Editing a minibinder against a phage head-tail adaptor

The target is a putative SPP1-family phage head-tail adaptor from Paracoccus.

Target sequence: METPTAADLNRIAAFYEPVEDRDDDGMIVQDWILRFTLAAHVLYLRGSEAVMQARLQSKNPAIITIRHSVQARAITSEWRVKVDGRTFEIQEDPRPDQGRRTLAMLAQA

Starting binder: SIFKKLLKKLLKILENGDLEQVIKEGQQILAYAYQEAGEEDQEGIFAIVKQFNLFDDDMTEKEFKNQAKVAKKLVKELIAKQ

The two are predicted to dock like this:
């Protein structure tokens, strides 16, 4: 699989960090703070039985790739990302590619 | 409009702020502006997002000033369109 180049980052991805907040009753609830937007590449995964099973459950597994930067290094598997009109749950901490120019993350919407 | 107000706030941060403020405060304001942008402004806001993605914590003062100059031009152009 080819690693995307900077020219391939043709989508805007909005990244949300989870935070704990309190509702009117003082109960701890999870909230989502929009932290930044980054140019991204989205590769929707196909062809494996596990991927096909996820699609039967109305899930869209994808690899989202962004430029390696101080913002990108803050992203963890606890964050969510909105791109292509979908909110993806990040499945594992983003990983650098071989050249360390980009970070890739497995995500599912 | 909220979009124009956010763009003006972004411009002030680019004009007056240091690298840390641009990376932290500026990026968040830009993200909120992206949420407010209509379809007619998507090309302009994307160009600004790409320029903002180039701000990083290891920039020299000269690199920061040069990058901020490019970003300011794009933000001013989008404000003028409003």
């Amino acid at each position: 699989m080819e690693t995307p180049t900077a020219a391939d980052l043709n989508r805007i991805a909005a990244f949300y960090e989870p935070v704990e907040d309190r509702d009117d009753d003082g109960m701890i609830v999870q909230d989502w703070i929009l932290r930044f937007t980054l140019a991204a590449h989205v590769l929707y995964l196909r062809g494996s039985e596990a991927v096909m099973q996820a699609r039967l459950q109305s899930k869209n597994p994808a690899i989202i790739t962004i430029r390696h930067s101080v913002q990108a290094r803050a992203i963890t598997s606890e964050w969510r990302v909105k791109v292509d009109g979908r909110t993806f749950e990040i499945q594992e901490d983003p990983r650098p590619d071989q050249g360390r120019r980009t970070l890739a993350m497995l995500a599912q919407a | 409009s909220i979009f124009k107000k956010l763009l003006k706030k972004l411009l002030k941060i680019l004009e007056n702020g240091d690298l840390e403020q641009v990376i932290k405060e500026g990026q968040q304001i830009l993200a909120y502006a992206y949420q407010e942008a209509g379809e007619e402004d998507q090309e302009g806001i994307f160009a600004i997002v790409k320029q903002f993605n180039l701000f990083d914590d290891d920039m020299t003062e000269k690199e920061f000033k040069n990058q901020a100059k490019v970003a300011k031009k794009l933000v001013k152009e989008l404000i003028a369109k409003q």

All structures and binding effects described here are predicted by computer, and none has been measured.

1. What does valine do in place of the binder's Tyr34, which lies in helix 2 against target Ile12 and Thr37? Result: Predicted binding is improved, and this candidate becomes the parent. Valine keeps both contacts, although binder Val49 loses touch with target Thr37. A compact hydrophobic side chain seems sufficient for this patch.

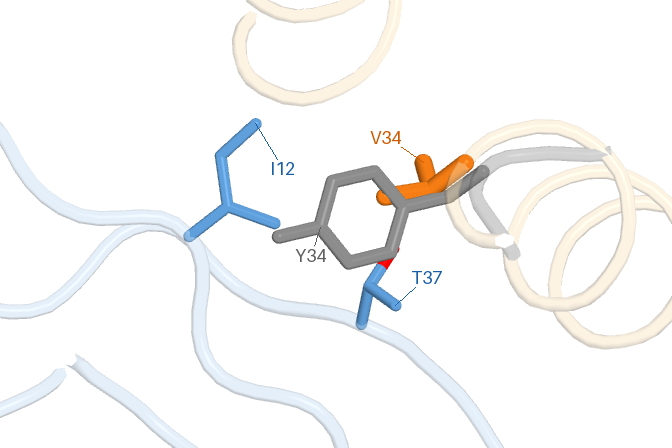
Valine (orange, new) in place of Tyr34 (gray, old), beside target Ile12 and Thr37 (blue). Dashes in these pictures mark polar contacts in a single prediction; the text follows the consensus of the predictions, so the two can differ.

2. What follows from tyrosine in place of Ile23, valine in place of Asn53 and glycine in place of Asp56? Ile23 touches target Val70 and Gln71, Asn53 hydrogen-bonds to the target backbone at Thr37 and Ala39, and Asp56 does so at Val70. Result: The candidate scores far below the parent and cannot be reliably placed on the target. Lost hydrogen bonds may contribute, but the edits' effects cannot be separated.

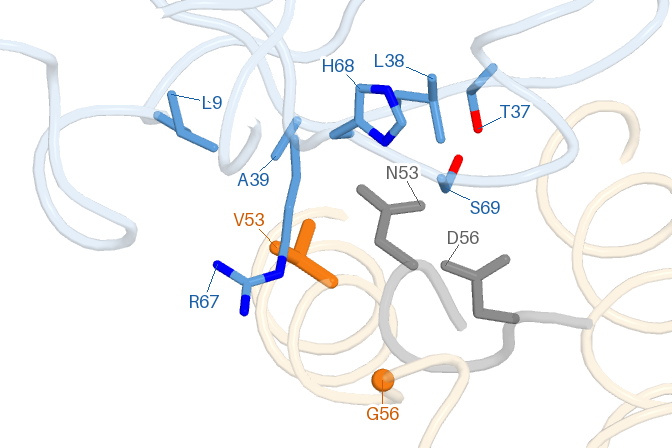
Valine and glycine in place of Asn53 and Asp56, near target Thr37, Ala39 and Ser69.

3. How about proline in place of Ala31, arginine in place of Phe55 and asparagine in place of Asp56? Ala31 rests against target Leu34, Phe36 and Thr37, Phe55 grazes target Gln71, and Asp56 meets target Ser69 and Val70. Result: The combination is predicted to be strongly deleterious, leaving the binding mode uncertain. Proline may distort helix 2, though it is not tested alone.

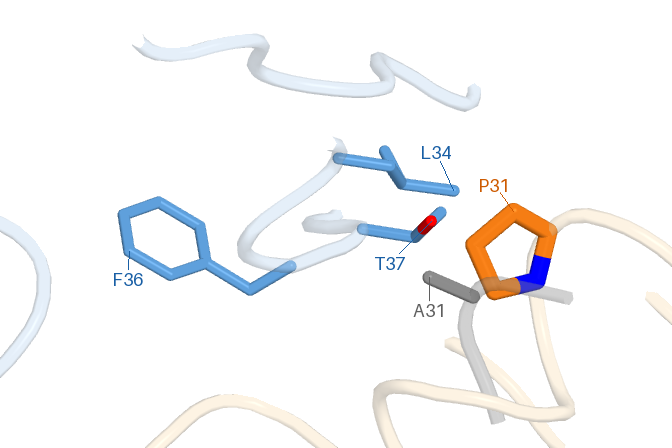
Proline in place of Ala31, with target Leu34, Phe36 and Thr37.

4. Can methionine serve in place of Asn53, the helix 3 residue that touches target Leu38 and bonds to the neighboring backbone? Result: Predicted binding is greatly reduced, and no dependable complex emerges. The largely nonpolar methionine probably cannot replace the amide's hydrogen bonds.

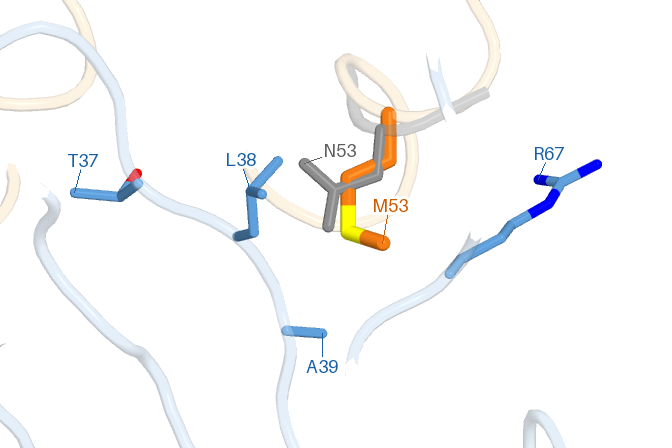
Methionine in place of Asn53, with target Thr37, Leu38 and Ala39.

5. What happens with histidine in place of Ala31, whose methyl group faces target Leu34, Phe36 and Thr37? Result: The edit is predicted to destabilize the complex severely, and the binder's position is unresolved. The ring is likely too bulky for this space.

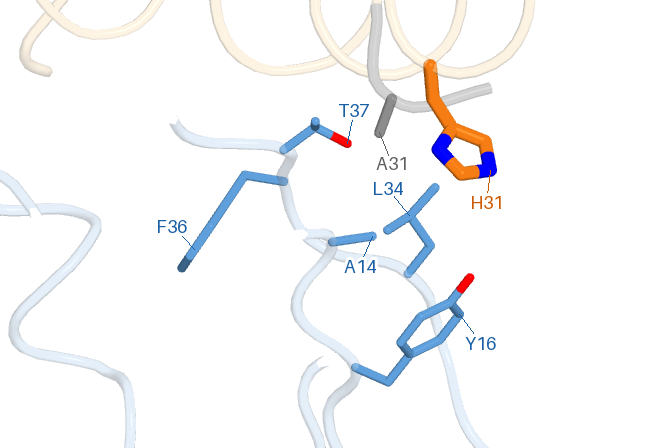
Histidine in place of Ala31, near target Tyr16, Leu34 and Phe36.

6. How does flexible arginine fare in place of Ala31, against the same target residues? Result: It scores far below the parent, with no trustworthy placement. Flexibility apparently cannot offset added size and charge at a close, mostly hydrophobic contact.

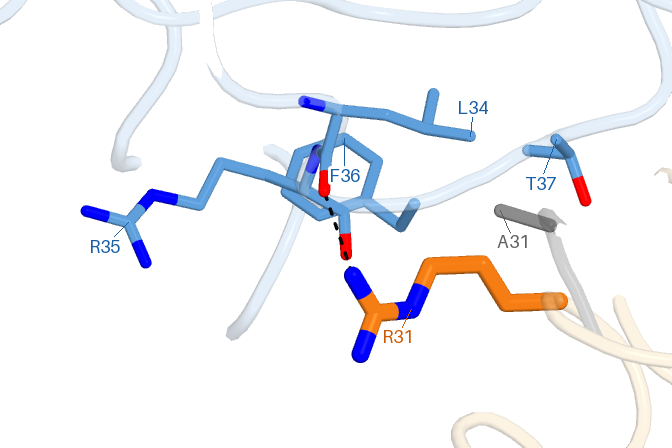
Arginine in place of Ala31, with target Leu34 through Thr37.

7. What about tryptophan in place of Phe46, glutamate in place of Val49 and valine in place of Asn53? On the target, Phe46 touches Asn10, Ile12 and Ala39, while Val49 and the hydrogen-bonding Asn53 meet Leu38. Result: Predicted binding is sharply reduced, and the new contacts are uncertain. Extra bulk, a charge beside leucine or lost hydrogen bonds could each be responsible.

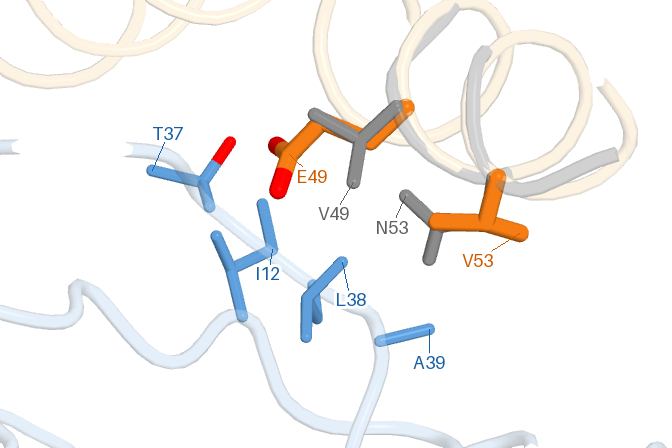
Valine and glutamate in place of Asn53 and Val49, overlaid on the parent's pose near target Thr37, Leu38 and Ala39.

8. What comes of asparagine in place of Gln27, tyrosine in place of Asp41 and leucine in place of Phe46? Gln27 brushes target Arg35 through Thr37 and Gln71, Asp41 has no consistent target partner, and Phe46 meets target Asn10, Ile12 and Ala39. Result: The set is predicted to be beneficial, and all three edits enter the parent. Asn27 hydrogen-bonds to target Gln71, Leu46 retains target Asn10 and Ile12, and Tyr41 makes no lasting contact. Binder Lys50 also gains a hydrogen bond to target Asn10, and binder Leu54 meets target Arg67. The new bonds may explain the gain, but no single edit can be credited.

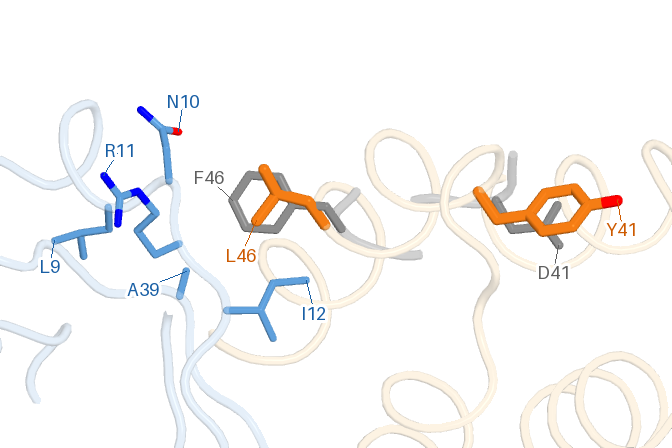
Leucine and tyrosine in place of Phe46 and Asp41, with target Asn10, Ile12 and Ala39.

9. What is the effect of leucine in place of Ala31, glutamine in place of Tyr32 and phenylalanine in place of Leu46? Ala31 and Tyr32 both touch target Leu34, and Leu46 touches target Asn10 and Ile12. Result: The candidate scores far below the parent and finds no clear binding mode. Since earlier parents accommodate Phe46, crowding at position 31 is a likelier cause, though it is not isolated.

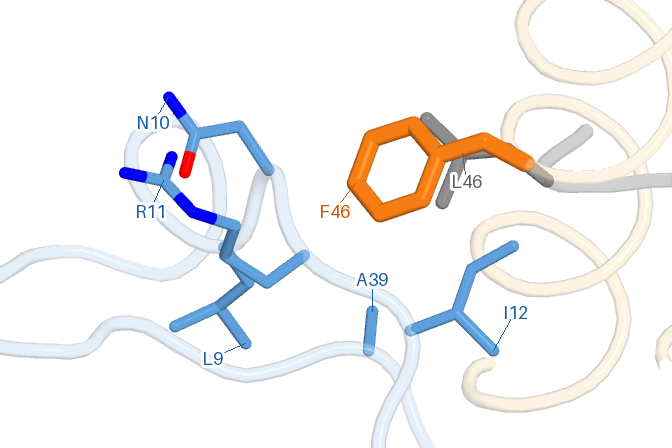
Phenylalanine in place of Leu46, near target Asn10, Ile12 and Ala39.

10. How does threonine do in place of Asp56, a loop residue that touches target Ser69 and hydrogen-bonds to the backbone of target Val70? Result: Predicted binding is reduced. Threonine only grazes Val70, and binder Lys50 trades its bond to target Asn10 for contact with target Ala39. The carboxylate probably anchors this loop better than a hydroxyl does.

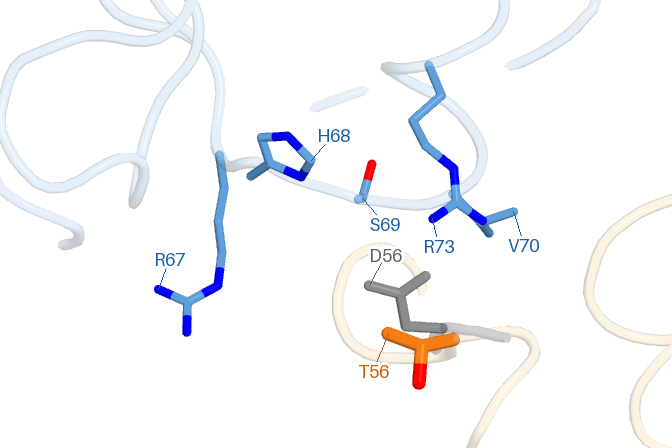
Threonine in place of Asp56, near target Ser69, Val70 and Arg73.

11. What about methionine in place of Gln28, arginine in place of Ala31 and isoleucine in place of Leu46? Gln28 hydrogen-bonds to the backbone of target Leu34, Ala31 lies against that residue, and Leu46 meets target Asn10 and Ile12. Result: These edits are predicted to be highly deleterious, yielding no reliable arrangement. Arg31 may be enough to explain this, given its effect alone in candidate 6.

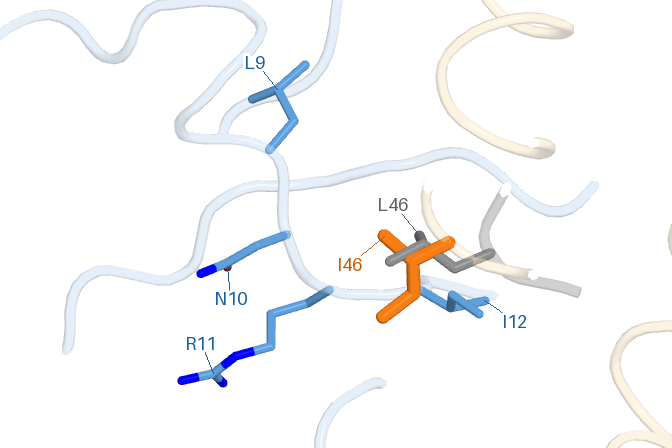
Isoleucine in place of Leu46, with target Leu9 through Ile12.

12. What happens with arginine in place of Leu30, glutamate in place of Val34 and isoleucine in place of Leu54? On the target, Leu30 skims Thr37, Val34 touches Ile12 and Thr37, and Leu54 meets Arg67. Result: Predicted binding is greatly reduced. Arg30 contacts target Ala14 and bonds through its backbone to target Thr37, but sits near the like charge of target Lys82. Glu34 forms a salt bridge with that lysine, giving up valine's contacts, and Ile54 scarcely reaches Arg67. Binder Asn27 gains contacts with target Arg35 through Thr37, while binder Ile23 and Ala31 lose target Val70 and Leu34, respectively. Repulsion and lost hydrophobic contact plausibly outweigh the new bonds.

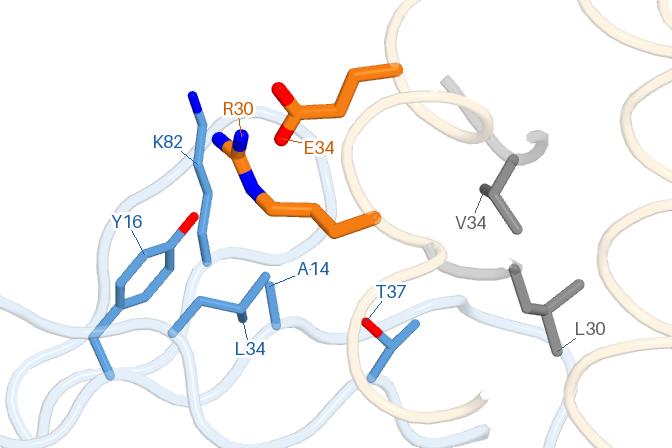
Arginine and glutamate in place of Leu30 and Val34, with the parent overlaid on the new pose, near target Ala14, Thr37 and Lys82.

13. Can aspartate serve in place of Gln28, which hydrogen-bonds to the target backbone at Leu34? Result: The edit is predicted to destabilize the complex. Aspartate loses the bond and makes only glancing contact with target Leu34 and Arg35, probably because it is too short.

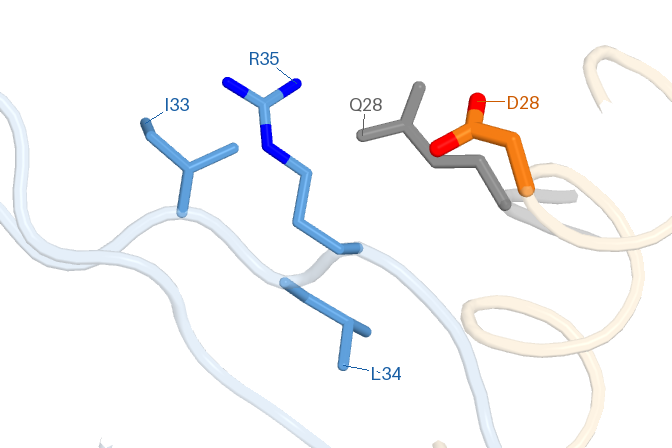
Aspartate in place of Gln28, with target Ile33, Leu34 and Arg35.

14. What does glutamate do in place of Asn53, which touches target Leu38 and hydrogen-bonds to target Thr37, Ala39 and Arg67? Result: The candidate scores above the parent and replaces it. Glu53 keeps only the Leu38 contact and the bond to the Ala39 backbone. Binder Asn27 and Leu46 gain target Phe36 and Ala39, respectively, and binder Lys50 shifts its bond from target Asn10 to the Ala6 backbone. Contacts with target Arg67 and Ser69 are lost. Glutamate may preserve a key hydrogen bond while the helices settle differently, though these trades do not clearly explain the gain.

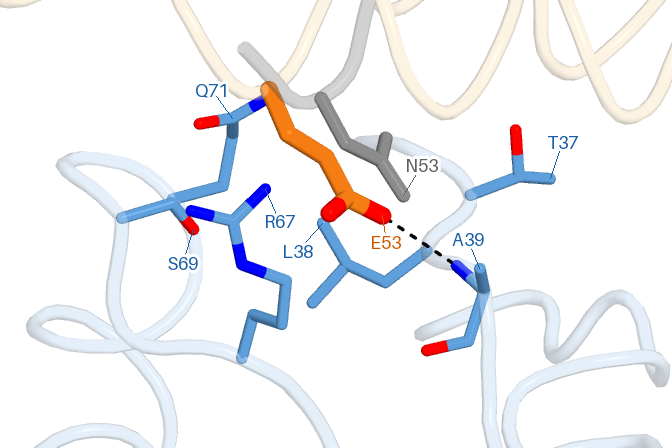
Glutamate in place of Asn53, near target Leu38, Ala39 and Arg67.

15. How does glutamate fare in place of Gln28, the hydrogen-bond partner of target Leu34? Result: Predicted binding is essentially unchanged, so the parent keeps glutamine. Glu28 exchanges the backbone bond for a salt bridge with target Arg35, apparently an even trade.

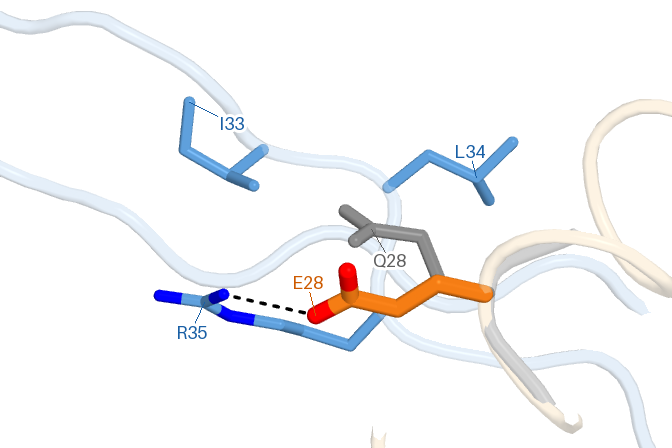
Glutamate in place of Gln28, with target Ile33, Leu34 and Arg35.

16. What follows from lysine in place of Glu53, which touches target Leu38 and bonds to the backbone of target Ala39? Result: This edit is predicted to be strongly deleterious, and the binder has no well-defined placement. Lysine reverses the charge and cannot accept a hydrogen bond through its side chain, which likely removes the anchor.

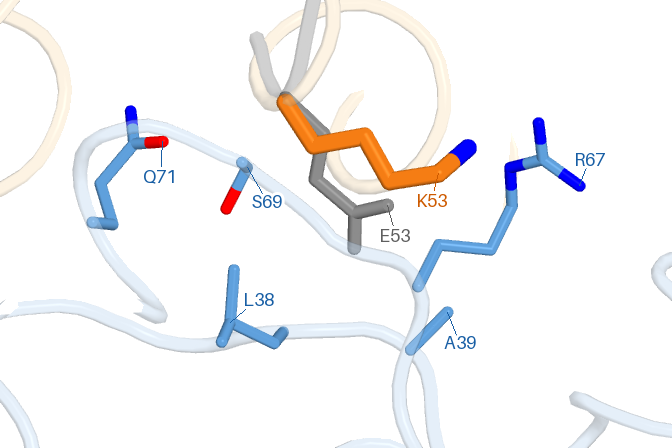
Lysine in place of Glu53, near target Leu38, Ala39 and Arg67.

The best design is candidate 14, whose predicted binding is greatly improved over the start. It carries Asn27, Val34, Tyr41, Leu46 and Glu53, and its interface is modelled with confidence.

Final binder: SIFKKLLKKLLKILENGDLEQVIKEGNQILAYAVQEAGEEYQEGILAIVKQFELFDDDMTEKEFKNQAKVAKKLVKELIAKQ

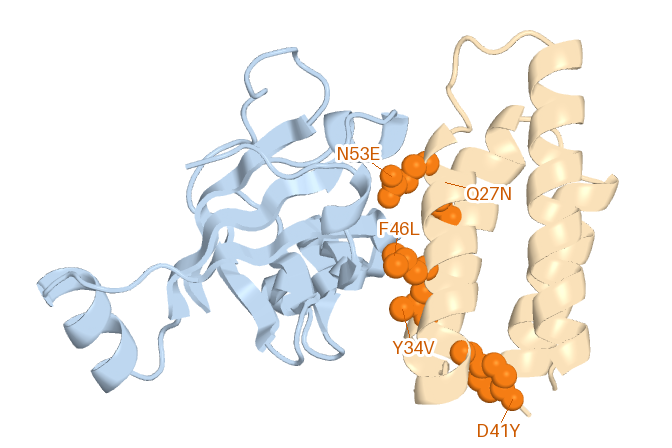
The final complex, with the target pale blue, the binder pale orange and the side chains that differ from the start as orange spheres.

What does this target want from a binder? Along helix 2, the predictions favor compact hydrophobic side chains: alanine at 31 against target Leu34 and Phe36, and valine at 34 against target Ile12 and Thr37. Position 28 suits a polar side chain with the reach of glutamine or glutamate. Around these, binder Ile23 and Tyr32 touch target Val70 and Leu34, respectively, while binder Asn27 and Gln35 hydrogen-bond to target Gln71 and Tyr16, though none of these four is tested alone.

Along helix 3, the predictions favor a hydrogen-bond acceptor at 53 for the target's Ala39 backbone, with glutamate ahead of asparagine. Hydrophobic binder Leu46 and Val49 cover target Ile12, Leu38 and Ala39, and binder Lys50 bonds to the target backbone at Ala6 and Leu9. In the following loop, the binder's acidic Asp56 and Asp57 pair with target Arg73.

The predictions argue against bulk at 31, methionine or lysine at 53, aspartate at 28 and threonine at 56. Charges at 30 and 34 also look unfavorable, although that evidence comes from one combined candidate.